The target is the RNA-binding domain of transcription termination factor Rho 1 from Ehrlichia chaffeensis.

Target sequence: AAIGGGVVEILSDGFGFLRSPEANYAASGDDVYISAGQIKKFNLRTGDIVSGEIRAPSEKERYFTLVKAHSINFTD

Starting minibinder sequence: SERIERQILAGAIKVQYREYKRKGKIKGYEKEFENFADKALERAKKVKSLKSLKKNIKELFKELKKKVGKEKVKEFEKEYLKKMN

Structure prediction before any mutation:
């Protein structure tokens, strides 16, 4: 499985993204999407540092998606 | 790698700054917080260890408090420091 990471930014609709140093933490098409369900499940907050399992977008999706958090703020 | 961890630890300040700006929590002090975030990112590129970066970020918080007052920084600092433990 592919591994990704970054800094969580939660948007007003309740979903979020992993922001990356490569994009200087700006919004980017390479950011990993985090569903509202995953945010709730792992009690994620904006500014959290996450790494975990990601999956590639399907043909109808724009972003990689977080499937499982392995580390939150350097603690698993 | 530790270099990437340093970048990301400092980057968390920038992302948290953006949320605080969006939510209006630092209205009137946005320039001071932005400069603080930019300094943290610059320090992350120059220091050679995560321990040194953490020390530098704590010093930057002290500088920010002098500029805008302890009350304005307290919530932001408390939330951010959870990531260093």
């Amino acid at each position: 499985a592919a591994i990704g990471g970054g800094v969580v930014e939660i948007l007003s609709d309740g979903f979020g993204f992993l922001r990356s140093p490569e994009a200087n933490y700006a919004a980017s098409g390479d950011d990993v999407y985090i569903s509202a369900g995953q945010i709730k499940k792992f009690n994620l907050r904006t500014g959290d540092i996450v790494s975990g399992e990601i999956r590639a977008p399907s043909e109808k999706e724009r972003y990689f998606t977080l499937v499982k958090a392995h580390s939150i703020n350097f603690t698993d | 790698s530790e270099r990437i961890e340093r970048q990301i630890l400092a980057g968390a300040i920038k992302v948290q700054y953006r949320e605080y700006k969006r939510k209006g929590k630092i209205k009137g002090y946005e320039k001071e917080f932005e400069n603080f975030a930019d300094k943290a990112l610059e320090r992350a590129k120059k220091v050679k260890s995560l321990k040194s970066l953490k020390k530098n970020i704590k010093e930057l918080f002290k500088e920010l408090k002098k500029k805008v007052g302890k009350e304005k920084v307290k919530e932001f600092e408390k939330e951010y420091l959870k990531k260093m433990n």

All structures and binding outcomes here are computed predictions, with no experiment behind them.

The first design carries the binder mutation p.Lys83Arg, in helix 4, where the lysine rests against target Gly47 and Asn73. With this mutation, predicted binding suffers, and the starting sequence remains the working design. Arginine keeps those contacts, adding a salt bridge to target Asp48 and hydrogen bonds to the backbone of Thr46 and Gly47. These apparent gains do not explain the decline.

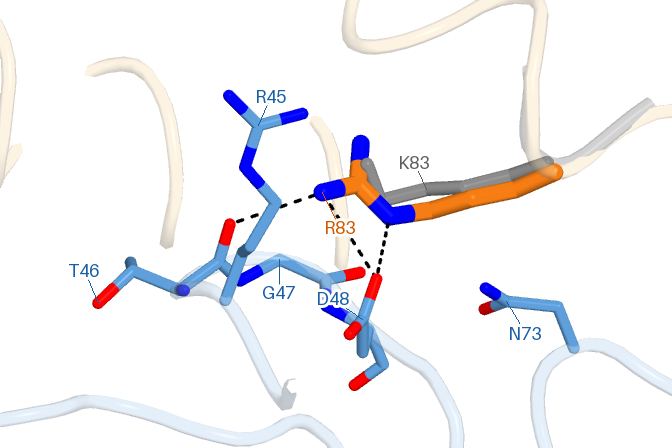
The p.Lys83Arg site, with the old side chain in gray, the new one in orange, and target residues including Gly47, Asp48 and Asn73 in blue. The close-ups each come from a single predicted structure, whose polar contacts are dashed; some don't hold up in repeat predictions, and the text doesn't count them.

Next comes p.Lys14Leu/p.Val15His/p.Leu41Met. In binder helix 1, Lys14 lies against target Tyr25, and Val15 nestles among target Val7, Glu9, Arg19 and Tyr25; Leu41, in helix 2, grazes target Asn24 and Tyr25. The combination is predicted to make the binder far inferior to the working design. No reliable pose emerges. Histidine may fit poorly in valine's space, though the other mutations could contribute.

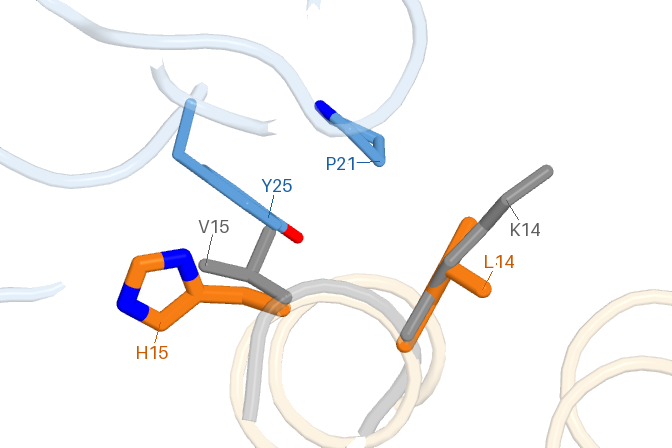
The p.Lys14Leu/p.Val15His sites with target Pro21 and Tyr25, the old binder overlaid on the new pose.

The design p.Gln7Glu/p.Val15Thr changes the same valine along with binder Gln7, whose backbone hydrogen-bonds to target Tyr25. In this variant, the modelled interaction is greatly weakened, and the binder cannot be placed with confidence. Threonine is close to valine in size, so its polar hydroxyl, or the new charge at position 7, is a likelier cause than crowding.

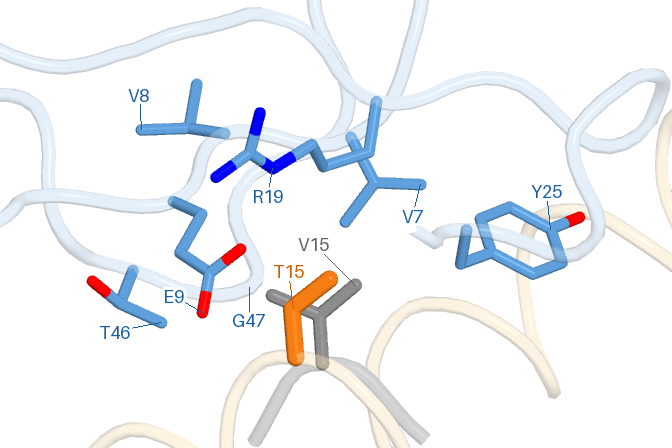
The p.Val15Thr site with target Val7, Glu9, Arg19 and Tyr25.

Both of these neighbors of target Tyr25 change again in p.Gln7Ile/p.Val15Tyr. Predicted binding suffers badly, with no trustworthy pose to inspect. Tyrosine may be too large for the site. Every replacement of binder Val15 has accompanied a steep decline, which suggests that a compact, nonpolar side chain belongs there, although none was tested alone.

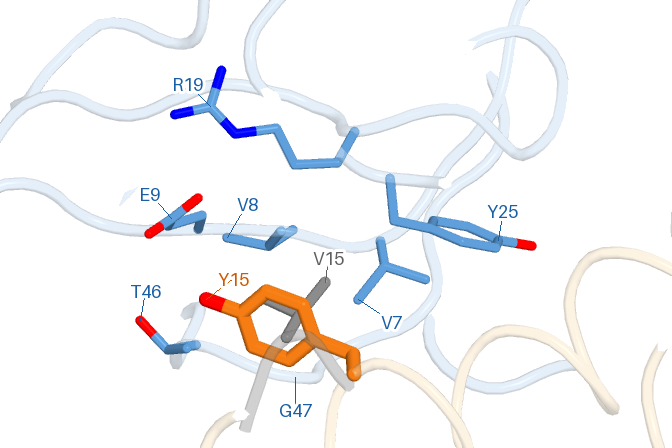
The p.Val15Tyr site with target Val7, Glu9, Arg19 and Tyr25.

In p.Ile8Phe/p.Ala12Ser/p.Asn85Gln, the outgoing Ile8 touches target Pro21 and Ile49, Ala12 touches target Val7 and Ile49, and the terminal Asn85 has no lasting partner. The mutations are expected to make the binder superior, and this becomes the working design. Phenylalanine extends the packing to target Gly5, Gly6 and Val7, while serine hydrogen-bonds to the target's Gly47 backbone. Either could help, but the credit cannot be divided.

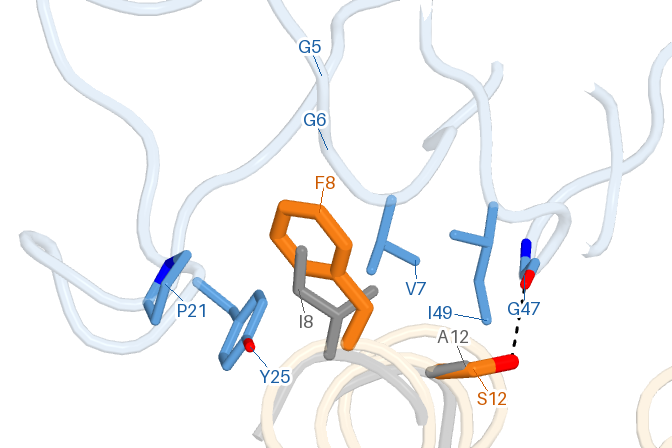
The p.Ile8Phe/p.Ala12Ser sites with target Gly6, Val7, Pro21, Gly47 and Ile49.

Farther along helix 1, p.Glu19Asn replaces a glutamate that leans on target Thr46 and hydrogen-bonds to it. In this variant, the predicted interaction is about preserved, and the working design stays. The shorter asparagine keeps the packing without the hydrogen bond, suggesting that this bond contributes little.

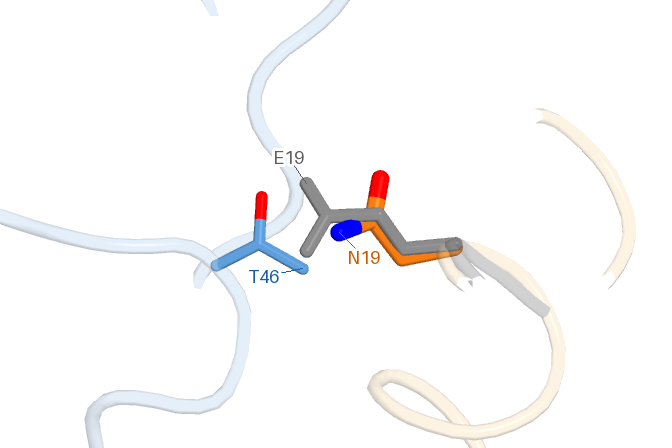
The p.Glu19Asn site beside target Thr46.

The design p.Gln7Arg/p.Ser12Gln alters binder Gln7, now touching target Pro21 as well as Tyr25, and Ser12, which sits against target Gly47 and Ile49. Here computed binding suffers severely. Both new residues keep their predecessors' contacts, and Gln12 also reaches target Val7, but binder Phe8 shifts away from target Gly5 and Val7. A long side chain at position 12 may disturb the seating of the helix, though arginine could share the blame.

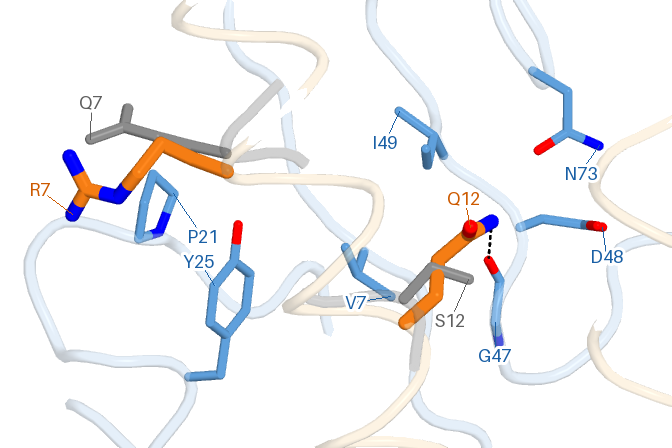
The p.Gln7Arg/p.Ser12Gln sites with target Val7, Pro21, Tyr25, Gly47 and Ile49.

With p.Phe8Leu/p.Ser12Ala, the binder exchanges the ring spanning target Gly5, Gly6, Val7, Pro21 and Ile49, and the serine bonded to target Gly47. The pair is predicted to make it superior to the working design, and both mutations are carried forward. Leucine covers target Gly6, Pro21 and Ile49, and alanine touches Ile49. Only Leu8 and the noncontacting Gln85 now differ from the start, so leucine's fit on this nonpolar patch plausibly explains the progress so far.

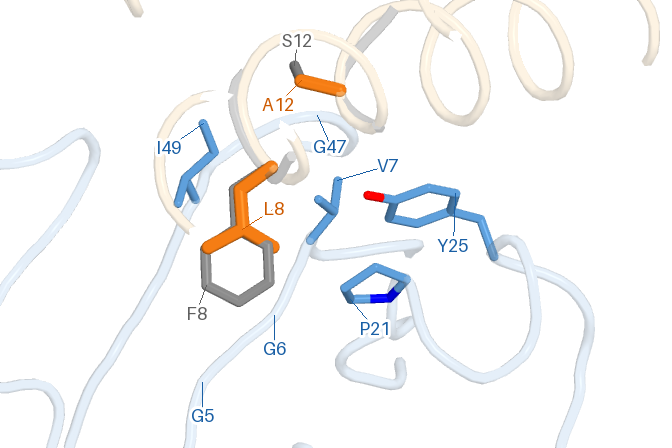
The p.Phe8Leu/p.Ser12Ala sites with target Gly6, Pro21, Gly47 and Ile49.

On this background, p.Lys83Arg again replaces the lysine lying against target Gly47 and Asn73. The modelled interaction is essentially preserved, and lysine stays. Arginine forms a salt bridge with target Asp48 and a hydrogen bond to the Thr46 backbone, but also approaches the target's positive Arg45. Attraction and repulsion may roughly cancel.

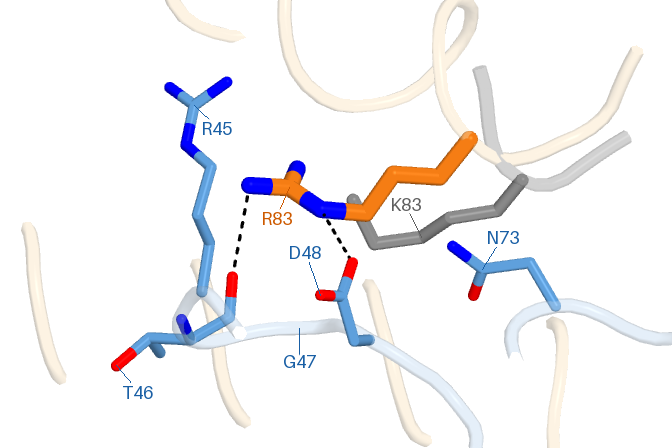
The p.Lys83Arg site with target Arg45, Thr46, Asp48 and Asn73.

Near the beginning of helix 1, p.Glu5Tyr changes a residue resting on target Phe74. Predicted binding suffers, and the mutation is dropped. Tyrosine still meets Phe74, but binder Gln7 loses target Pro21 and binder Ala12 loses target Ile49. Pairing aromatic rings can be favorable, yet here the larger group may nudge the helix out of place.

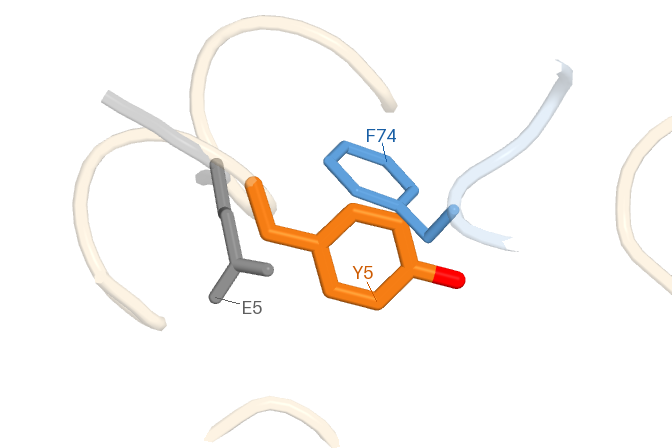
The p.Glu5Tyr site beside target Phe74.

The mutation p.Ala12Lys puts a long, charged side chain where a methyl group meets target Ile49. It is expected to make the binder far inferior to the working design. Lysine hydrogen-bonds to the backbone of target Gly47 but gives up Ile49. Because it comes alone, this mutation is the clearest evidence that position 12 probably needs a small, uncharged residue.

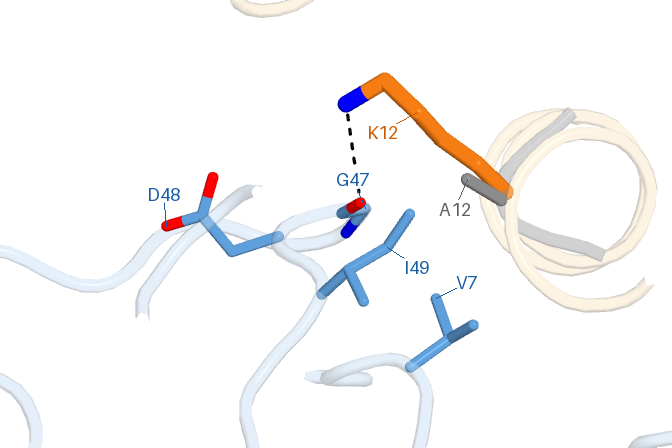
The p.Ala12Lys site with target Val7, Gly47, Asp48 and Ile49.

The design p.Glu5Gln/p.Lys46Glu/p.Lys83Arg changes the glutamate on target Phe74, a helix 2 lysine with no stable target contact, and the lysine on target Gly47 and Asn73. In this variant, the computed interaction is about preserved, and nothing is adopted. Glutamine still touches Phe74, hinting that position 5 needs no charge. Arginine again pairs with target Asp48 without evident benefit.

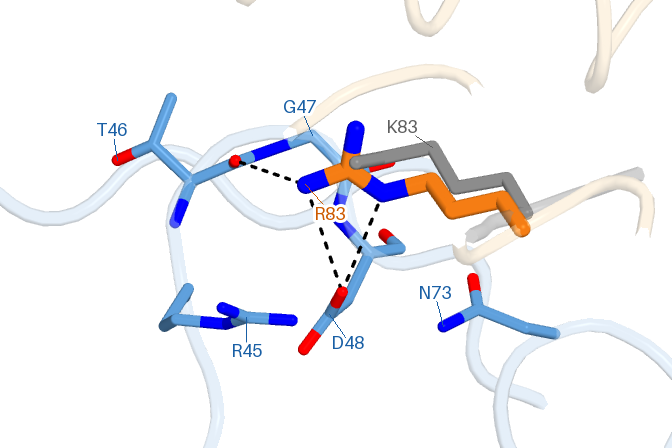
The p.Lys83Arg site with target Thr46, Gly47, Asp48 and Asn73.

Next, p.Lys83Val gives that same neighbor of target Gly47 and Asn73 a short, branched side chain. Predicted binding improves, and this becomes the working design. Valine keeps Asn73 and trades Gly47 for target Ile49, joining the nonpolar patch that helix 1 already uses. Burying hydrocarbon there seems more useful than arginine's polar bonds, which must compete with water.

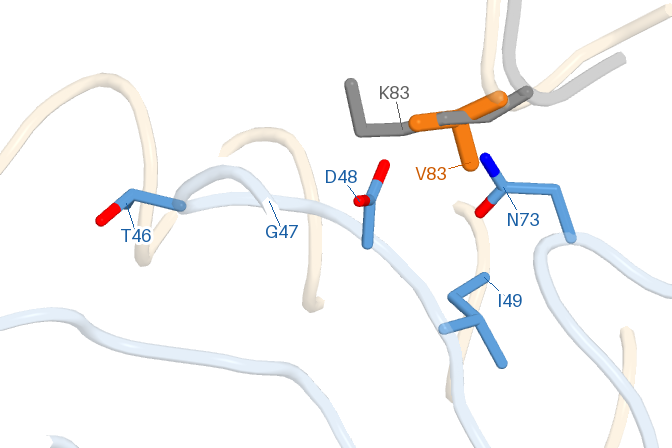
The p.Lys83Val site with target Gly47, Ile49 and Asn73.

In p.Gly11Tyr/p.Ala12Tyr/p.Val83Ser, the outgoing Gly11 only brushes target Val7 and Tyr25, Ala12 meets target Gly47 and Ile49, and Val83 meets Ile49 and Asn73. The set is predicted to make the binder far inferior to the working design, and yields no dependable pose. Large rings on the contact face may hold helix 1 off the target, while serine would forfeit valine's nonpolar packing.

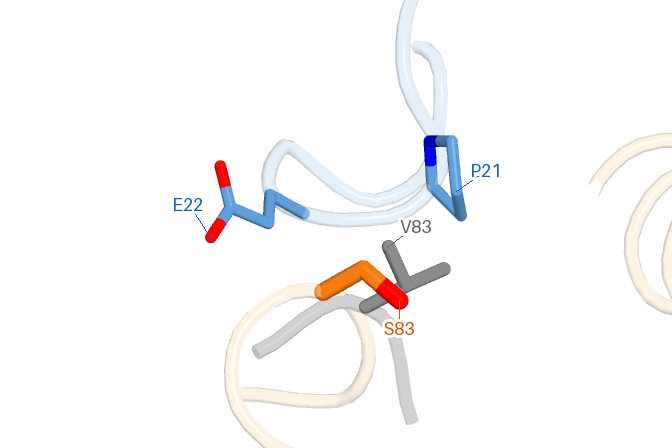
The p.Val83Ser site with target Pro21 and Glu22, the old binder overlaid on the new pose.

The design p.Leu8Ser/p.Lys82Tyr replaces the leucine on target Gly6, Pro21 and Ile49, and a lysine near the like-charged target Arg45. In this variant, the modelled interaction is weakened. Tyrosine lies against Arg45, but serine retains only Ile49. Lost nonpolar coverage at position 8 probably outweighs any relief from charge repulsion.

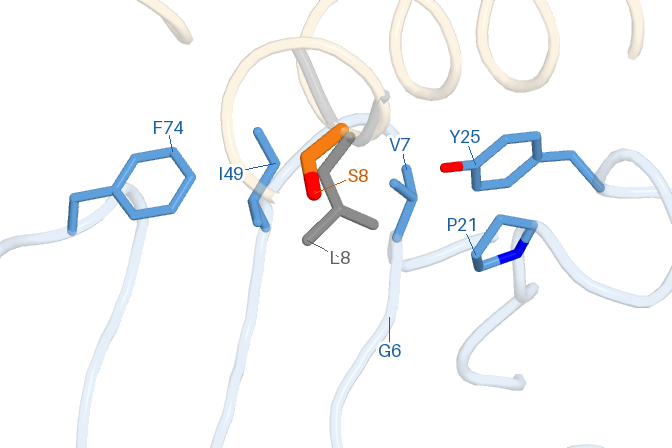
The p.Leu8Ser site with target Gly6, Pro21 and Ile49.

With p.Gly11Phe/p.Lys82Glu, the changes fall on the glycine skimming target Val7 and Tyr25 and the lysine near target Arg45. Predicted binding suffers greatly. Phenylalanine reaches target Val7, Arg19, Ser20, Pro21 and Tyr25, and glutamate forms a salt bridge with Arg45, but binder Gln7 loses both Pro21 and its hydrogen bond to Tyr25. The ring may act as a wedge where glycine allowed close approach, although its effect is not isolated.

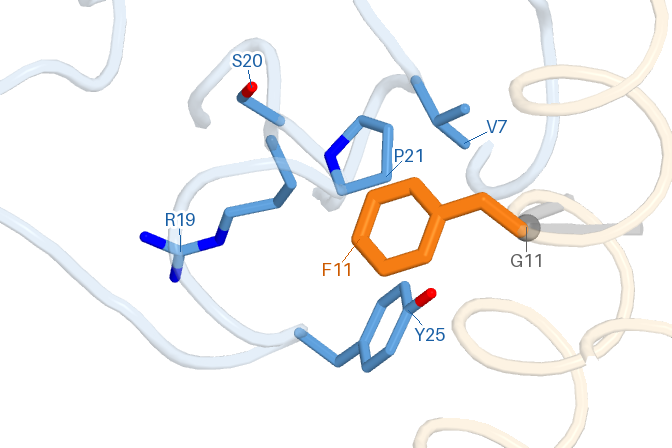
The p.Gly11Phe site with target Val7, Arg19, Ser20, Pro21 and Tyr25.

The design p.Gln7Leu/p.Arg22Ile/p.Glu79Tyr alters the glutamine on target Pro21 and Tyr25, the arginine salt-bridged to target Glu9, and the glutamate salt-bridged to target Arg45. These mutations are expected to leave the binder far inferior to the working design. Leucine keeps glutamine's contacts, isoleucine finds no steady partner, and tyrosine rests on Arg45 while hydrogen-bonding to target Thr46 and Asp48. Losing the charge pairs is a plausible cause, though a role for position 7 cannot be excluded.

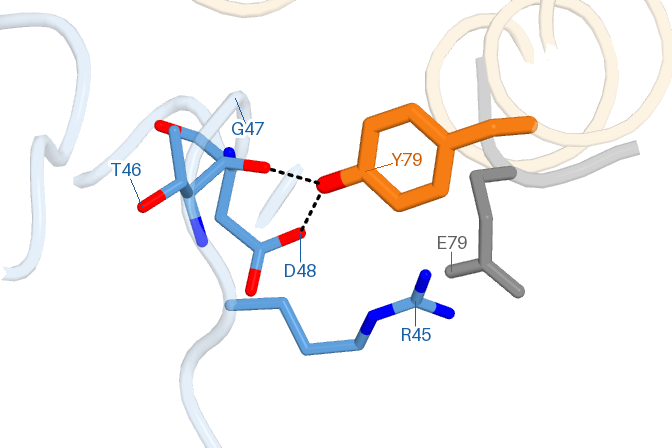
The p.Glu79Tyr site with target Arg45, Thr46, Gly47 and Asp48.

In p.Leu9Phe/p.Gln85Thr, the old leucine lies on target Phe74, and the glutamine hardly reaches target Asn73 and Thr75. The predicted interaction is roughly preserved, and the working design stays. Phenylalanine touches target Ile49 as well as Phe74, while threonine makes no lasting contact. Binder Ala12 loses Ile49, so the packing may simply be redistributed.

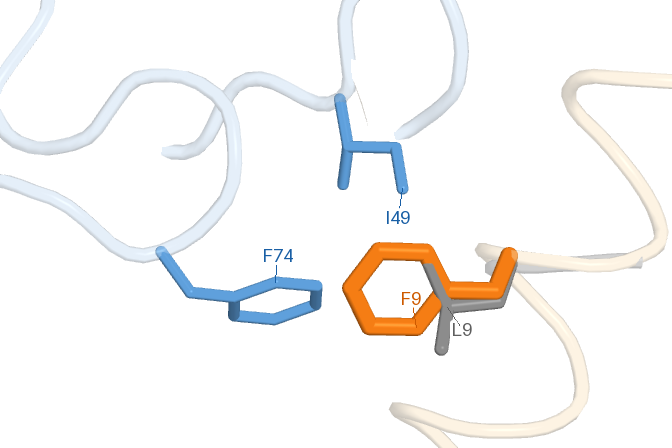
The p.Leu9Phe site with target Ile49 and Phe74.

The mutation p.Gln16Lys replaces a helix 1 glutamine in glancing contact with target Thr46. Computed binding is essentially unaffected, and glutamine is kept. Lysine hydrogen-bonds to the Thr46 backbone, but restraining so flexible a side chain may cost about as much as the bond provides.

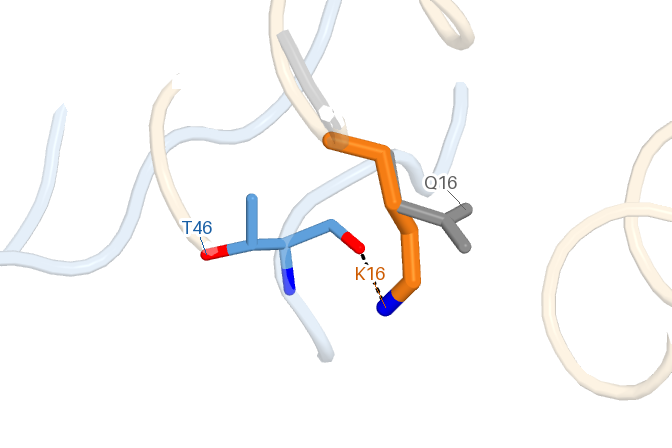
The p.Gln16Lys site beside target Thr46.

The best design overall is the starting binder with p.Ile8Leu/p.Lys83Val/p.Asn85Gln. It is predicted to bind far better than the start, and its interface is modelled with confidence.

Final sequence: SERIERQLLAGAIKVQYREYKRKGKIKGYEKEFENFADKALERAKKVKSLKSLKKNIKELFKELKKKVGKEKVKEFEKEYLKVMQ

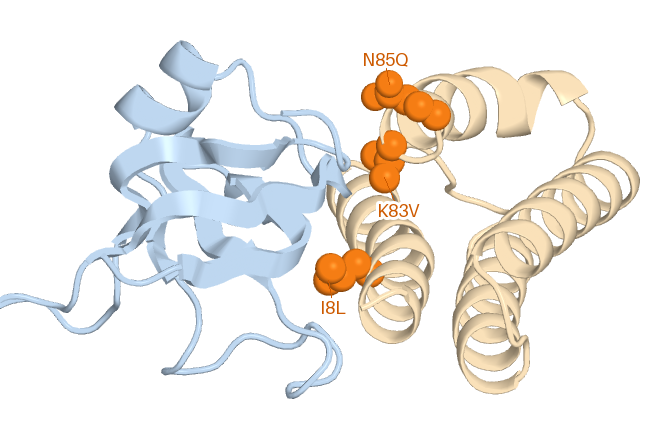
The whole final complex, with the target pale blue, the binder pale orange and the side chains of p.Ile8Leu/p.Lys83Val/p.Asn85Gln as orange spheres.

The predictions favor a binder that lays helix 1 close against the target, with support from helix 4. Moderate, nonpolar side chains suit the center: binder Leu8 on target Gly6, Pro21 and Ile49, and binder Val83 on target Ile49 and Asn73. Binder position 12 should stay small and uncharged. Combined mutations also argue, less directly, for keeping binder Gly11, Val15 against target Val7 and Tyr25, Gln7 beside target Pro21, and the salt bridges from binder Arg22 to target Glu9 and binder Glu79 to target Arg45.

Binder positions 9, 16 and 19 appear to tolerate the replacements tried. The predictions disfavor bulk at positions 11 and 12, tyrosine at 5, and probably polar residues at 8 and 15. Added hydrogen bonds or salt bridges, such as those of arginine at 83, bring no dependable predicted gain, whereas compact nonpolar packing around target Ile49 does.